Mutating a nanobody against a bacterial MmcQ/YjbR family protein

The surface covered by the nanobody was a mostly helical patch on a bacterial MmcQ/YjbR family DNA-binding protein. Acidic side chains lay there alongside leucines, glutamines, tyrosines and a histidine. All structures and outcomes described here were computed predictions, and none was checked by experiment.

Target sequence: MSLLTLEEIKATCLAKAGSSAGYPFGEGTLVFKVLDRMFALISEDENPLRLNLKCDPEDAQALRAQYPAIIPGYHMNKRHWNSLLLDGSLPEKLVHELIDHSYQLVVAKMSQAQQRKLRAVDRGS

Starting nanobody: QVQLVESGGALVQPGGSLRLSCAASGFTDGFFVLRWYRQAPGKEREWVAGMMSSVDAISYEDSVKGRFTISRDDARNTVYLQMNSLKPEDTAVYYCNVFQLRNYWGQGTQVTVSS

In silico complex, binder last:
């Protein structure tokens, strides 16, 4: 298993429709948003890198039981957020799928108007 | 669009077994979450089991752990719920659910556990 790099994570997150990145909490924590809502945060100054993602509580419980590198969200709502320690122990496909899951959960709570806006942006690109 | 059709619900005696099936079509490429829910008369719909589309991340509600198994057959685009050691409290309408950008629901299949 190869280690995922910060640049690979950034590319994956920014490929999502309507996504943007910034430092709303200051340098060191890169935040990815879809429209105005966070779906991923990465602690760039940590080793291993720490990636925070949204997850349904039942799925989060199963992931934590199966993968030592998946732990309760640091400084986040622990019921709905996991921290992924990107130390090479997590399958790359799993990390990509969990990013997509987090993005989809955030989008699913948006209004139908907001979701239509995201589909229009995706078609326009 | 995603379409889901459940089958396999029946009347069984306590201690019996059933396998529910959910035929799924219309998925787009990418990640999705597969789930089973159930709703007993007069109660809220409750989550029973879930699995992510391409990894071994599977979870169960506590009261069904060890008795129920969620699985899938990618060649047939079918999700299964194997239910063993059935109890009267498992009586409910069982719903297949897929999450891919939105929740998709089947129509439900009735499971009745009674002597």
């Amino acid at each position: 298993m190869s280690l995922l790099t910060l640049e690979e994570i950034k590319a994956t997150c920014l490929a999502k429709a309507g996504s943007s990145a910034g430092y709303p909490f200051g340098e060191g924590t890169l935040v990815f948003k879809v429209l105005d809502r966070m779906f991923a945060l990465i602690s760039e100054d940590e080793n291993p890198l720490r990636l925070n993602l949204k997850c349904d509580p039942e799925d989060a419980q199963a992931l934590r039981a199966q993968y030592p590198a998946i732990i309760p969200g640091y400084h986040m709502n622990k019921r709905h957020w996991n921290s992924l320690l990107l130390d090479g122990s997590l399958p790359e496909k799993l990390v990509h799928e969990l990013i997509d899951h987090s993005y989809q959960l955030v989008v699913a709570k948006m209004s139908q108007a907001q979701q239509r806006k995201l589909r229009a942006v995706d078609r326009g690109s | 669009q995603v379409q889901l059709v459940e089958s396999g619900g029946a009347l069984v005696q306590p201690g019996g077994s059933l396998r529910l099936s959910c035929a799924a079509s219309g998925f787009t490429d990418g990640f999705f979450v597969l789930r089973w829910y159930r709703q007993a008369p007069g109660k809220e719909r409750e989550w029973v089991a879930g699995m992510m589309s391409s990894v071994d991340a599977i979870s169960y509600e506590d009261s069904v752990k060890g008795r129920f198994t969620i699985s899938r057959d990618d060649a047939r685009n079918t999700v299964y719920l194997q239910m063993n050691s059935l109890k009267p409290e498992d009586t409910a309408v069982y719903y297949c659910n897929v999450f891919q950008l939105r929740n998709y629901w089947g129509q439900g299949t009735q499971v009745t556990v009674s002597s």

Residues are numbered sequentially along each chain, not by an antibody scheme. Every mutation was made in the binder, on the running best, within its three binding loops, CDR1 to CDR3.

Trial 1 combined S54R in CDR2 with F99L in CDR3. The starting design had no reliable pose, so neither original residue had assignable contacts. The S54R/F99L variant was predicted to engage the target less strongly than the start did. It also lacked a reliable pose, leaving the result unexplained.

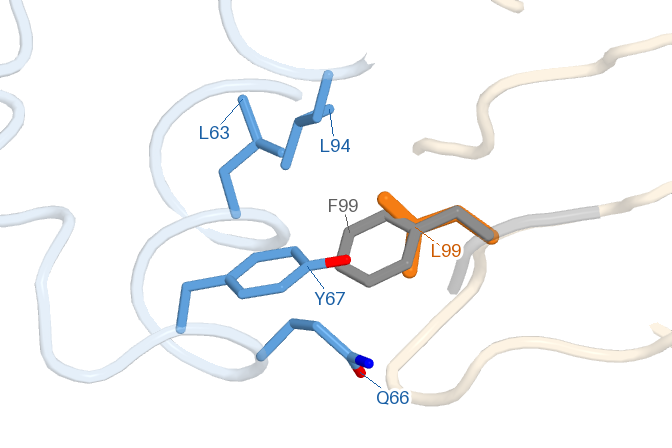
F99L near target L63, Q66, Y67 and L94, with the old binder overlaid on the new pose (old side chain gray, new orange, target residues blue). Only one of the repeated predictions is pictured each time, with dashes for its possible hydrogen bonds; the text goes by what most predictions agree on, which may be fewer bonds.

Trial 2, M52Y/F99H, put polar aromatic rings into CDR2 and CDR3 of the starting design. Predicted affinity turned out lower. Again there was no dependable structure to interpret.

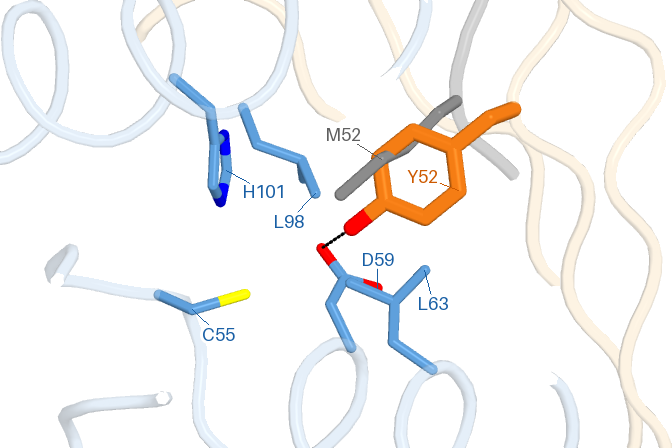
M52Y near target D59, L63, L98 and H101.

Trial 3, V33E/M52R, replaced hydrophobic residues in CDR1 and CDR2 with charged ones. The pair impaired predicted binding. No trustworthy contacts emerged, and the start remained the running best.

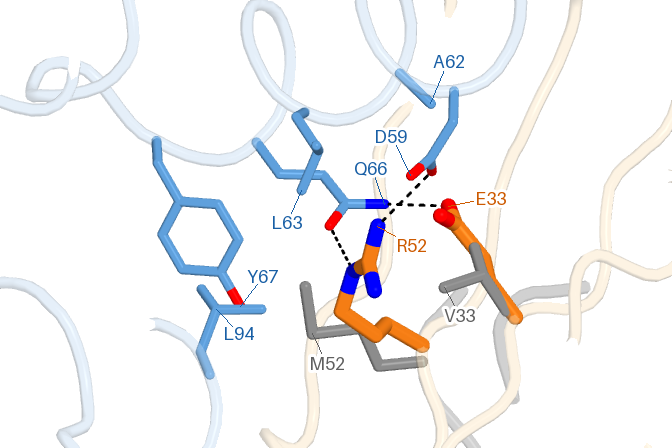
V33E/M52R near target D59, A62, L63 and Q66, with the old binder overlaid on the new pose.

Trial 4, M52I/R102G, exchanged the flexible CDR2 methionine for a branched isoleucine and removed a CDR3 arginine. In the model, this mutant looked like a large improvement, and it became the running best. A well-defined pose appeared, with binder I52 against target D59 and L63, while G102 made no lasting contact. Isoleucine may have fitted that surface better, or glycine may have freed CDR3, but their shares could not be separated.

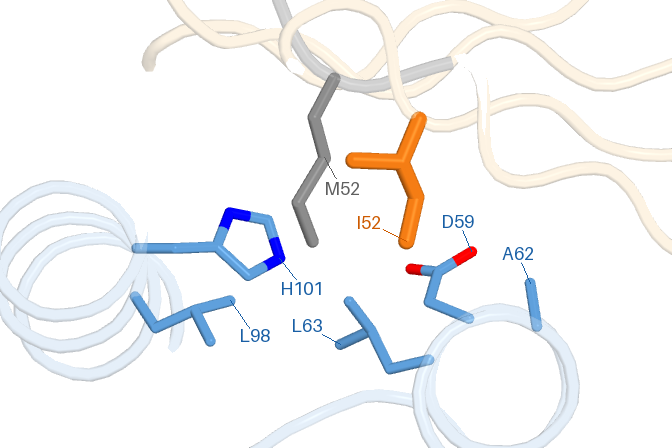
M52I near target D59, A62, L63 and L98.

Trial 5 made F31K/R35L in CDR1. Binder F31 had rested against target E97, L98 and H101, and R35 had formed salt bridges with target D56 and D59. The variant was predicted to engage far less strongly than the running best did. It had no reliable pose, plausibly because aromatic packing and charge pairing were removed together.

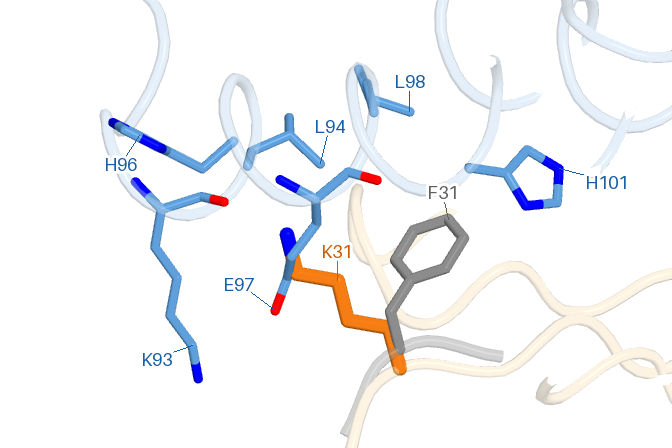
F31K overlaid on the earlier pose, near target E97, L98 and H101.

Trial 6, F31R/A57Y, changed the same phenylalanine and a CDR2 alanine that touched target A62. Computed affinity turned out much lower. The pose became uncertain. Arginine may have replaced the ring poorly despite the nearby target glutamate, or tyrosine may have crowded the alanine's site.

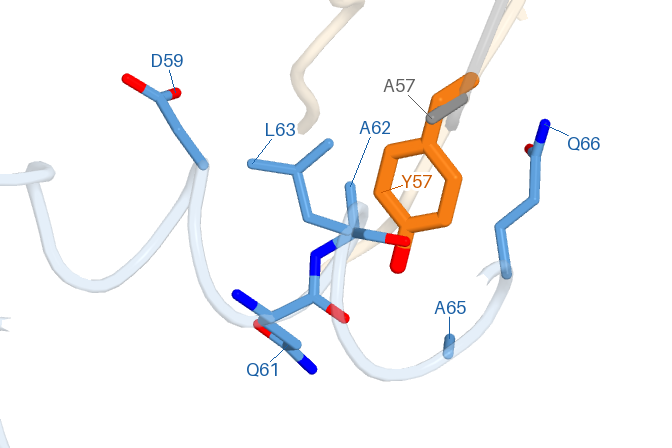
A57Y overlaid on the earlier pose, near target A62, A65 and Q66.

Trial 7 made F99Q/L101W in CDR3, where F99 had lain against target H101, Q104, L105 and A108, and L101 against target Q104. The pair impaired modelled binding. Binder Q99 only grazed target H101 and L105, and binder F31 lost target L98. Yet W101 reached target Y103, Q104, V107 and R119, with a backbone hydrogen bond to Q104. Losing the phenylalanine's packing probably outweighed whatever tryptophan added.

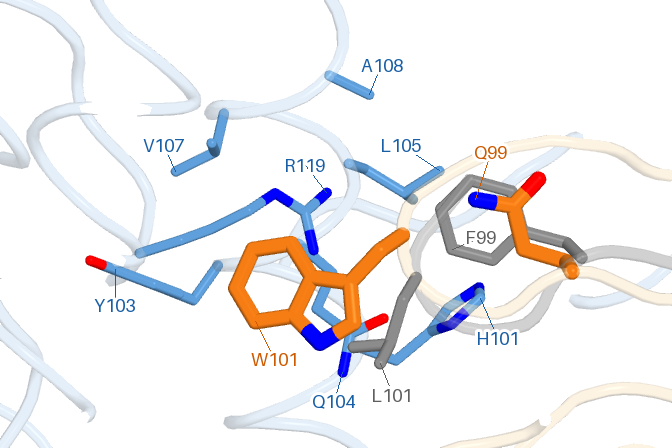
F99Q/L101W near target H101, Y103, Q104, L105 and V107.

Trial 8, R35H/I52R, altered the arginine paired with target D56 and D59 and the isoleucine against target D59 and L63. The mutant looked like a large step backward in the prediction. No dependable pose remained. Histidine, shorter and mostly neutral, probably could not keep the salt bridges, and an arginine added in CDR2 did not compensate.

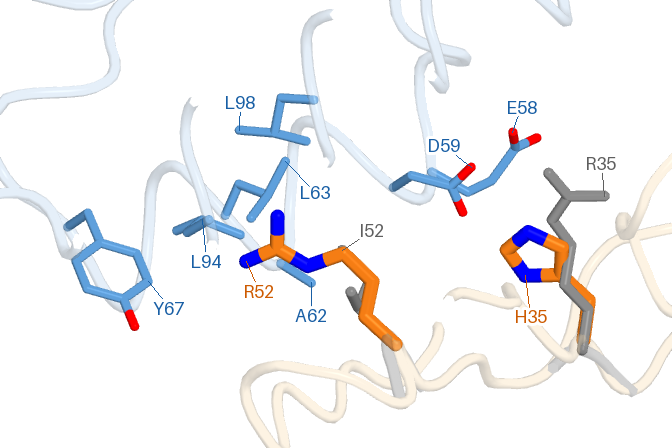
R35H/I52R overlaid on the earlier pose, near target E58, D59 and L63.

Trial 9, A57N/L101E, put polar side chains where the binder had touched target A62 and Q104. This variant was expected to engage far less strongly than the running best did. It could not be placed reliably. Extra bulk at binder position 57 or added negative charge facing an acidic surface could have been responsible.

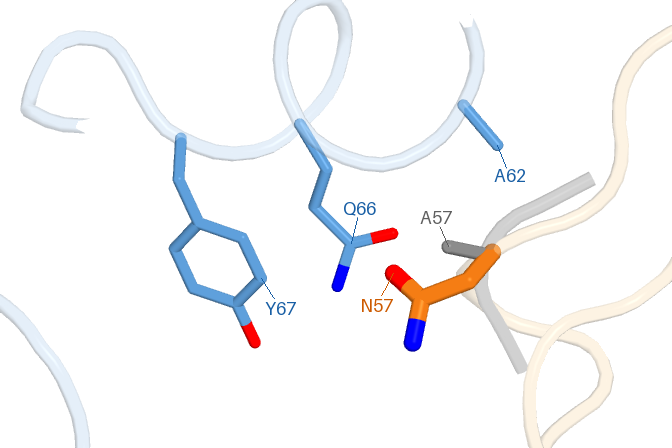
A57N overlaid on the earlier pose, near target A62, Q66 and Y67.

Trial 10, R35Q/F99L, replaced the salt-bridging arginine and the ring lying along target H101, Q104, L105 and A108. Predicted affinity came out lower. The pose shifted, with binder Q35 hydrogen bonding to the backbone of target E58, D59 and A62, and L99 meeting target D59 and H101. Binder framework residues Y37 and W47 found new contacts, while V33 and I52 left target D59. The rearrangement apparently did not repay the lost salt bridges and packing.

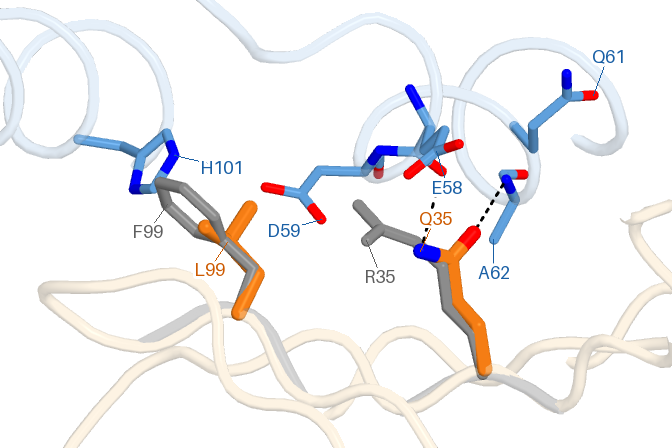
R35Q/F99L near target E58, D59, A62 and H101, with the old binder overlaid on the new pose.

Trial 11 made V55E/A57K in CDR2. Binder V55 had nestled against target Y67 and L94 with a backbone hydrogen bond to Q66, and A57 had touched target A62. The pair severely impaired predicted binding. The pose was no longer clear, perhaps because burying charges at these largely nonpolar contacts was costly.

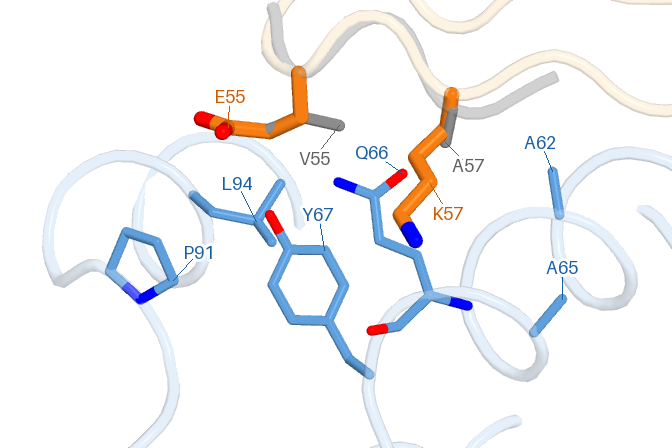
V55E/A57K overlaid on the earlier pose, near target A62, Q66, Y67 and L94.

Trial 12 made L101Y alone, at the CDR3 leucine touching target Q104. The modelled mutant looked like an improvement and became the running best. Binder Y101 spread across target Y103, Q104 and V107 and made a backbone hydrogen bond to Q104. The broad ring likely covered helix surface beyond leucine's reach, much as tryptophan had in trial 7.

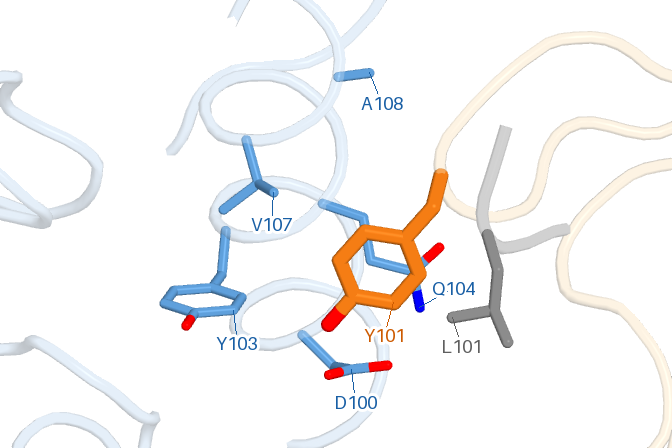
L101Y near target Y103, Q104 and V107.

Trial 13, R35I/S59V, changed the arginine bridging target D56 and D59, plus a CDR2 serine that touched target A62 and hydrogen bonded to the backbone of target E58. The variant was predicted to engage much less strongly than the running best did. It had no settled pose, probably because neither hydrocarbon side chain could replace those polar bonds.

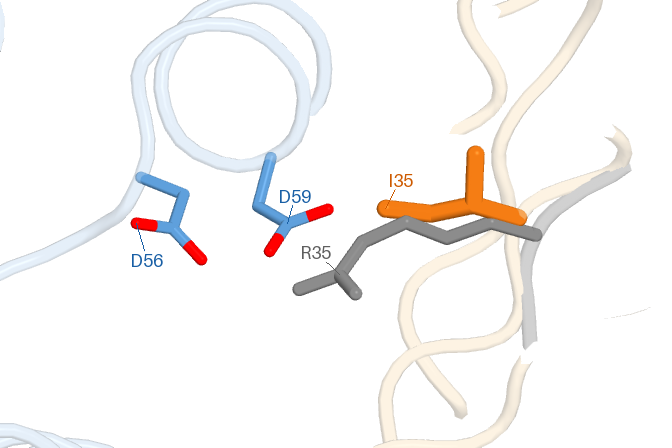
R35I overlaid on the earlier pose, near target D56 and D59.

Trial 14, F99Y/G102R, added a hydroxyl to the ring on target H101, Q104, L105 and A108, and restored arginine where glycine grazed target A108. Computed affinity turned out far lower. Binder Y99 kept only target H101, and R102 found no steady partner. The hydroxyl may have suited the nonpolar contacts poorly, or arginine may have disturbed the loop.

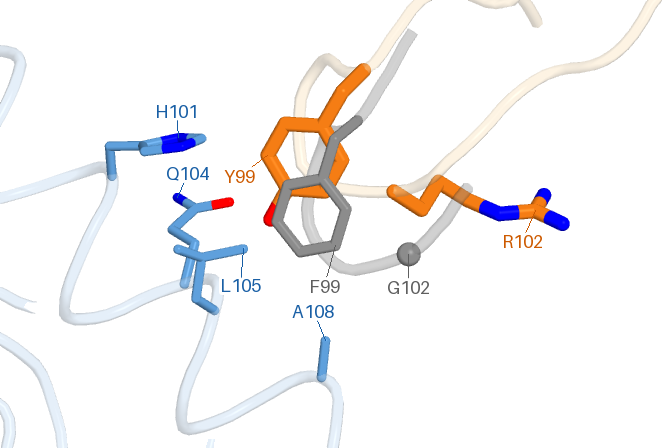
F99Y/G102R near target H101, Q104, L105 and A108.

Trial 15, I58W/F99M, enlarged a CDR2 residue that brushed target A62 and replaced the same phenylalanine with a flexible chain. The pair greatly impaired modelled binding. Binder W58 still only brushed target A62, M99 kept target H101, L105 and A108 but lost Q104, and binder V55 lost its hydrogen bond to target Q66. Methionine may have packed less firmly, or tryptophan may have displaced CDR2.

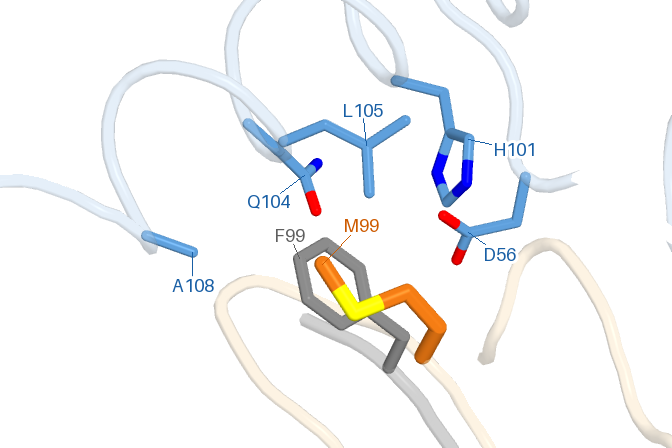
F99M near target H101, Q104, L105 and A108.

Trial 16, F27N/Q100Y, changed a CDR1 residue with no lasting target contact and a CDR3 glutamine that skimmed target Q104. The mutant looked like an improvement in the prediction, and both mutations were carried forward. Binder Y100 now lay against target Q104, while N27 still had no steady partner. The added packing offered a likely reason, though an indirect effect of N27 remained possible.

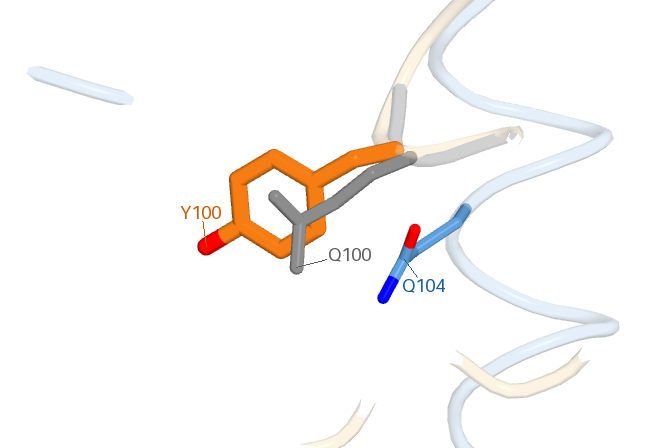
Q100Y near target Q104.

Trial 17 made F32M/D56E. In this running best, binder F32 of CDR1 lay on target E97, L98 and H101, the patch earlier occupied by F31, and the binder's D56 in CDR2 grazed target Q66. The variant was predicted to engage less strongly than the running best did. Binder M32 held no steady contact, E56 still only grazed target Q66, and binder A57 lost its contact with that glutamine. The missing ring seemed the likelier cause.

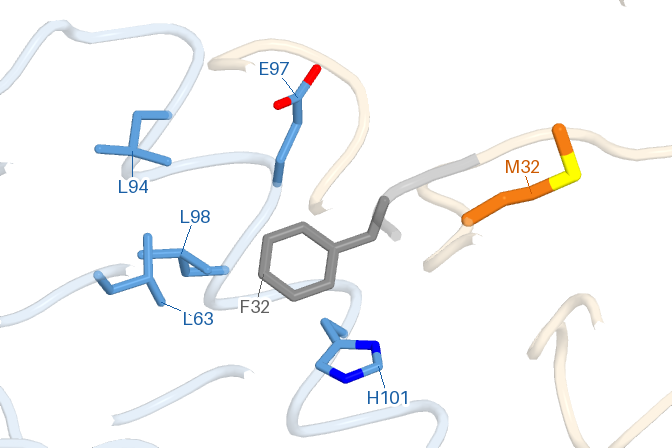
F32M near target E97, L98 and H101.

Trial 18, F32G, removed that same ring from target E97, L98 and H101 with no accompanying mutation. Predicted affinity turned out far lower. Binder G32 made no lasting contact and A57 lost target Q66, although V33 picked up target H101. This isolated the importance of F32, probably through packing, though glycine may also have loosened the loop.

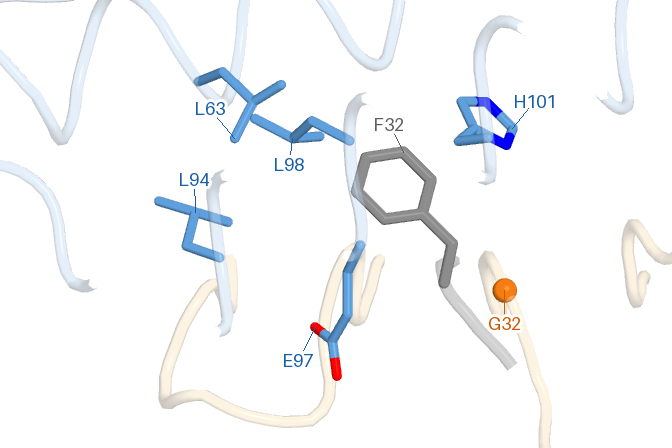
F32G near target L94, E97, L98 and H101.

Trial 19, V33R/V55W, enlarged two valines, the first touching target D59 and the second target Q66, Y67 and L94. The pair sharply impaired predicted binding. Binder R33 lay against and hydrogen bonded to target H101, but W55 had no steady contact, F32 lost target H101, and A57 lost target Q66. The larger side chains probably disrupted a close fit.

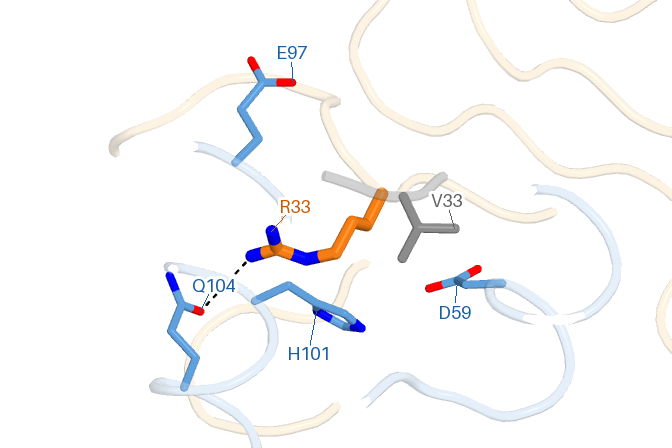
V33R near target D59, E97, H101 and Q104.

The best design overall came from trial 16 and carried F27N/M52I/Q100Y/L101Y/R102G. It was predicted to bind far better than the start, with a confidently modelled interface.

Final nanobody: QVQLVESGGALVQPGGSLRLSCAASGNTDGFFVLRWYRQAPGKEREWVAGMISSVDAISYEDSVKGRFTISRDDARNTVYLQMNSLKPEDTAVYYCNVFYYGNYWGQGTQVTVSS

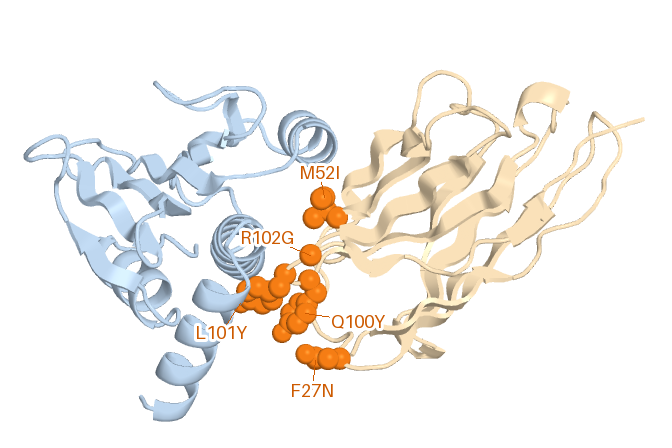
The final complex, with the target pale blue, the binder pale orange and side chains differing from the start as orange spheres.

Against this target, the predictions favored a charge anchor supported by aromatic packing. Binder R35 paired with target D56 and D59, F32 covered target E97, L98 and H101, and F99 lay along target H101, Q104, L105 and A108. Tyrosines at binder positions 100 and 101 extended the packing around target Q104, followed by glycine at 102. In CDR2, the favored side chains were compact: I52 against target D59 and L63, V55 against target Y67 and L94, and A57 and S59 against target A62. Binder V33 on target D59, W47 on target E58 and a hydrogen bond from S54 to target E97 completed the interface.

Only L101Y and F32G were tried alone, so the other preferences were less certain. Within that limit, the predictions favored keeping the binder's arginine at 35 and phenylalanines at 32 and 99, and avoiding charged or bulky replacements at 33, 52, 55 and 57.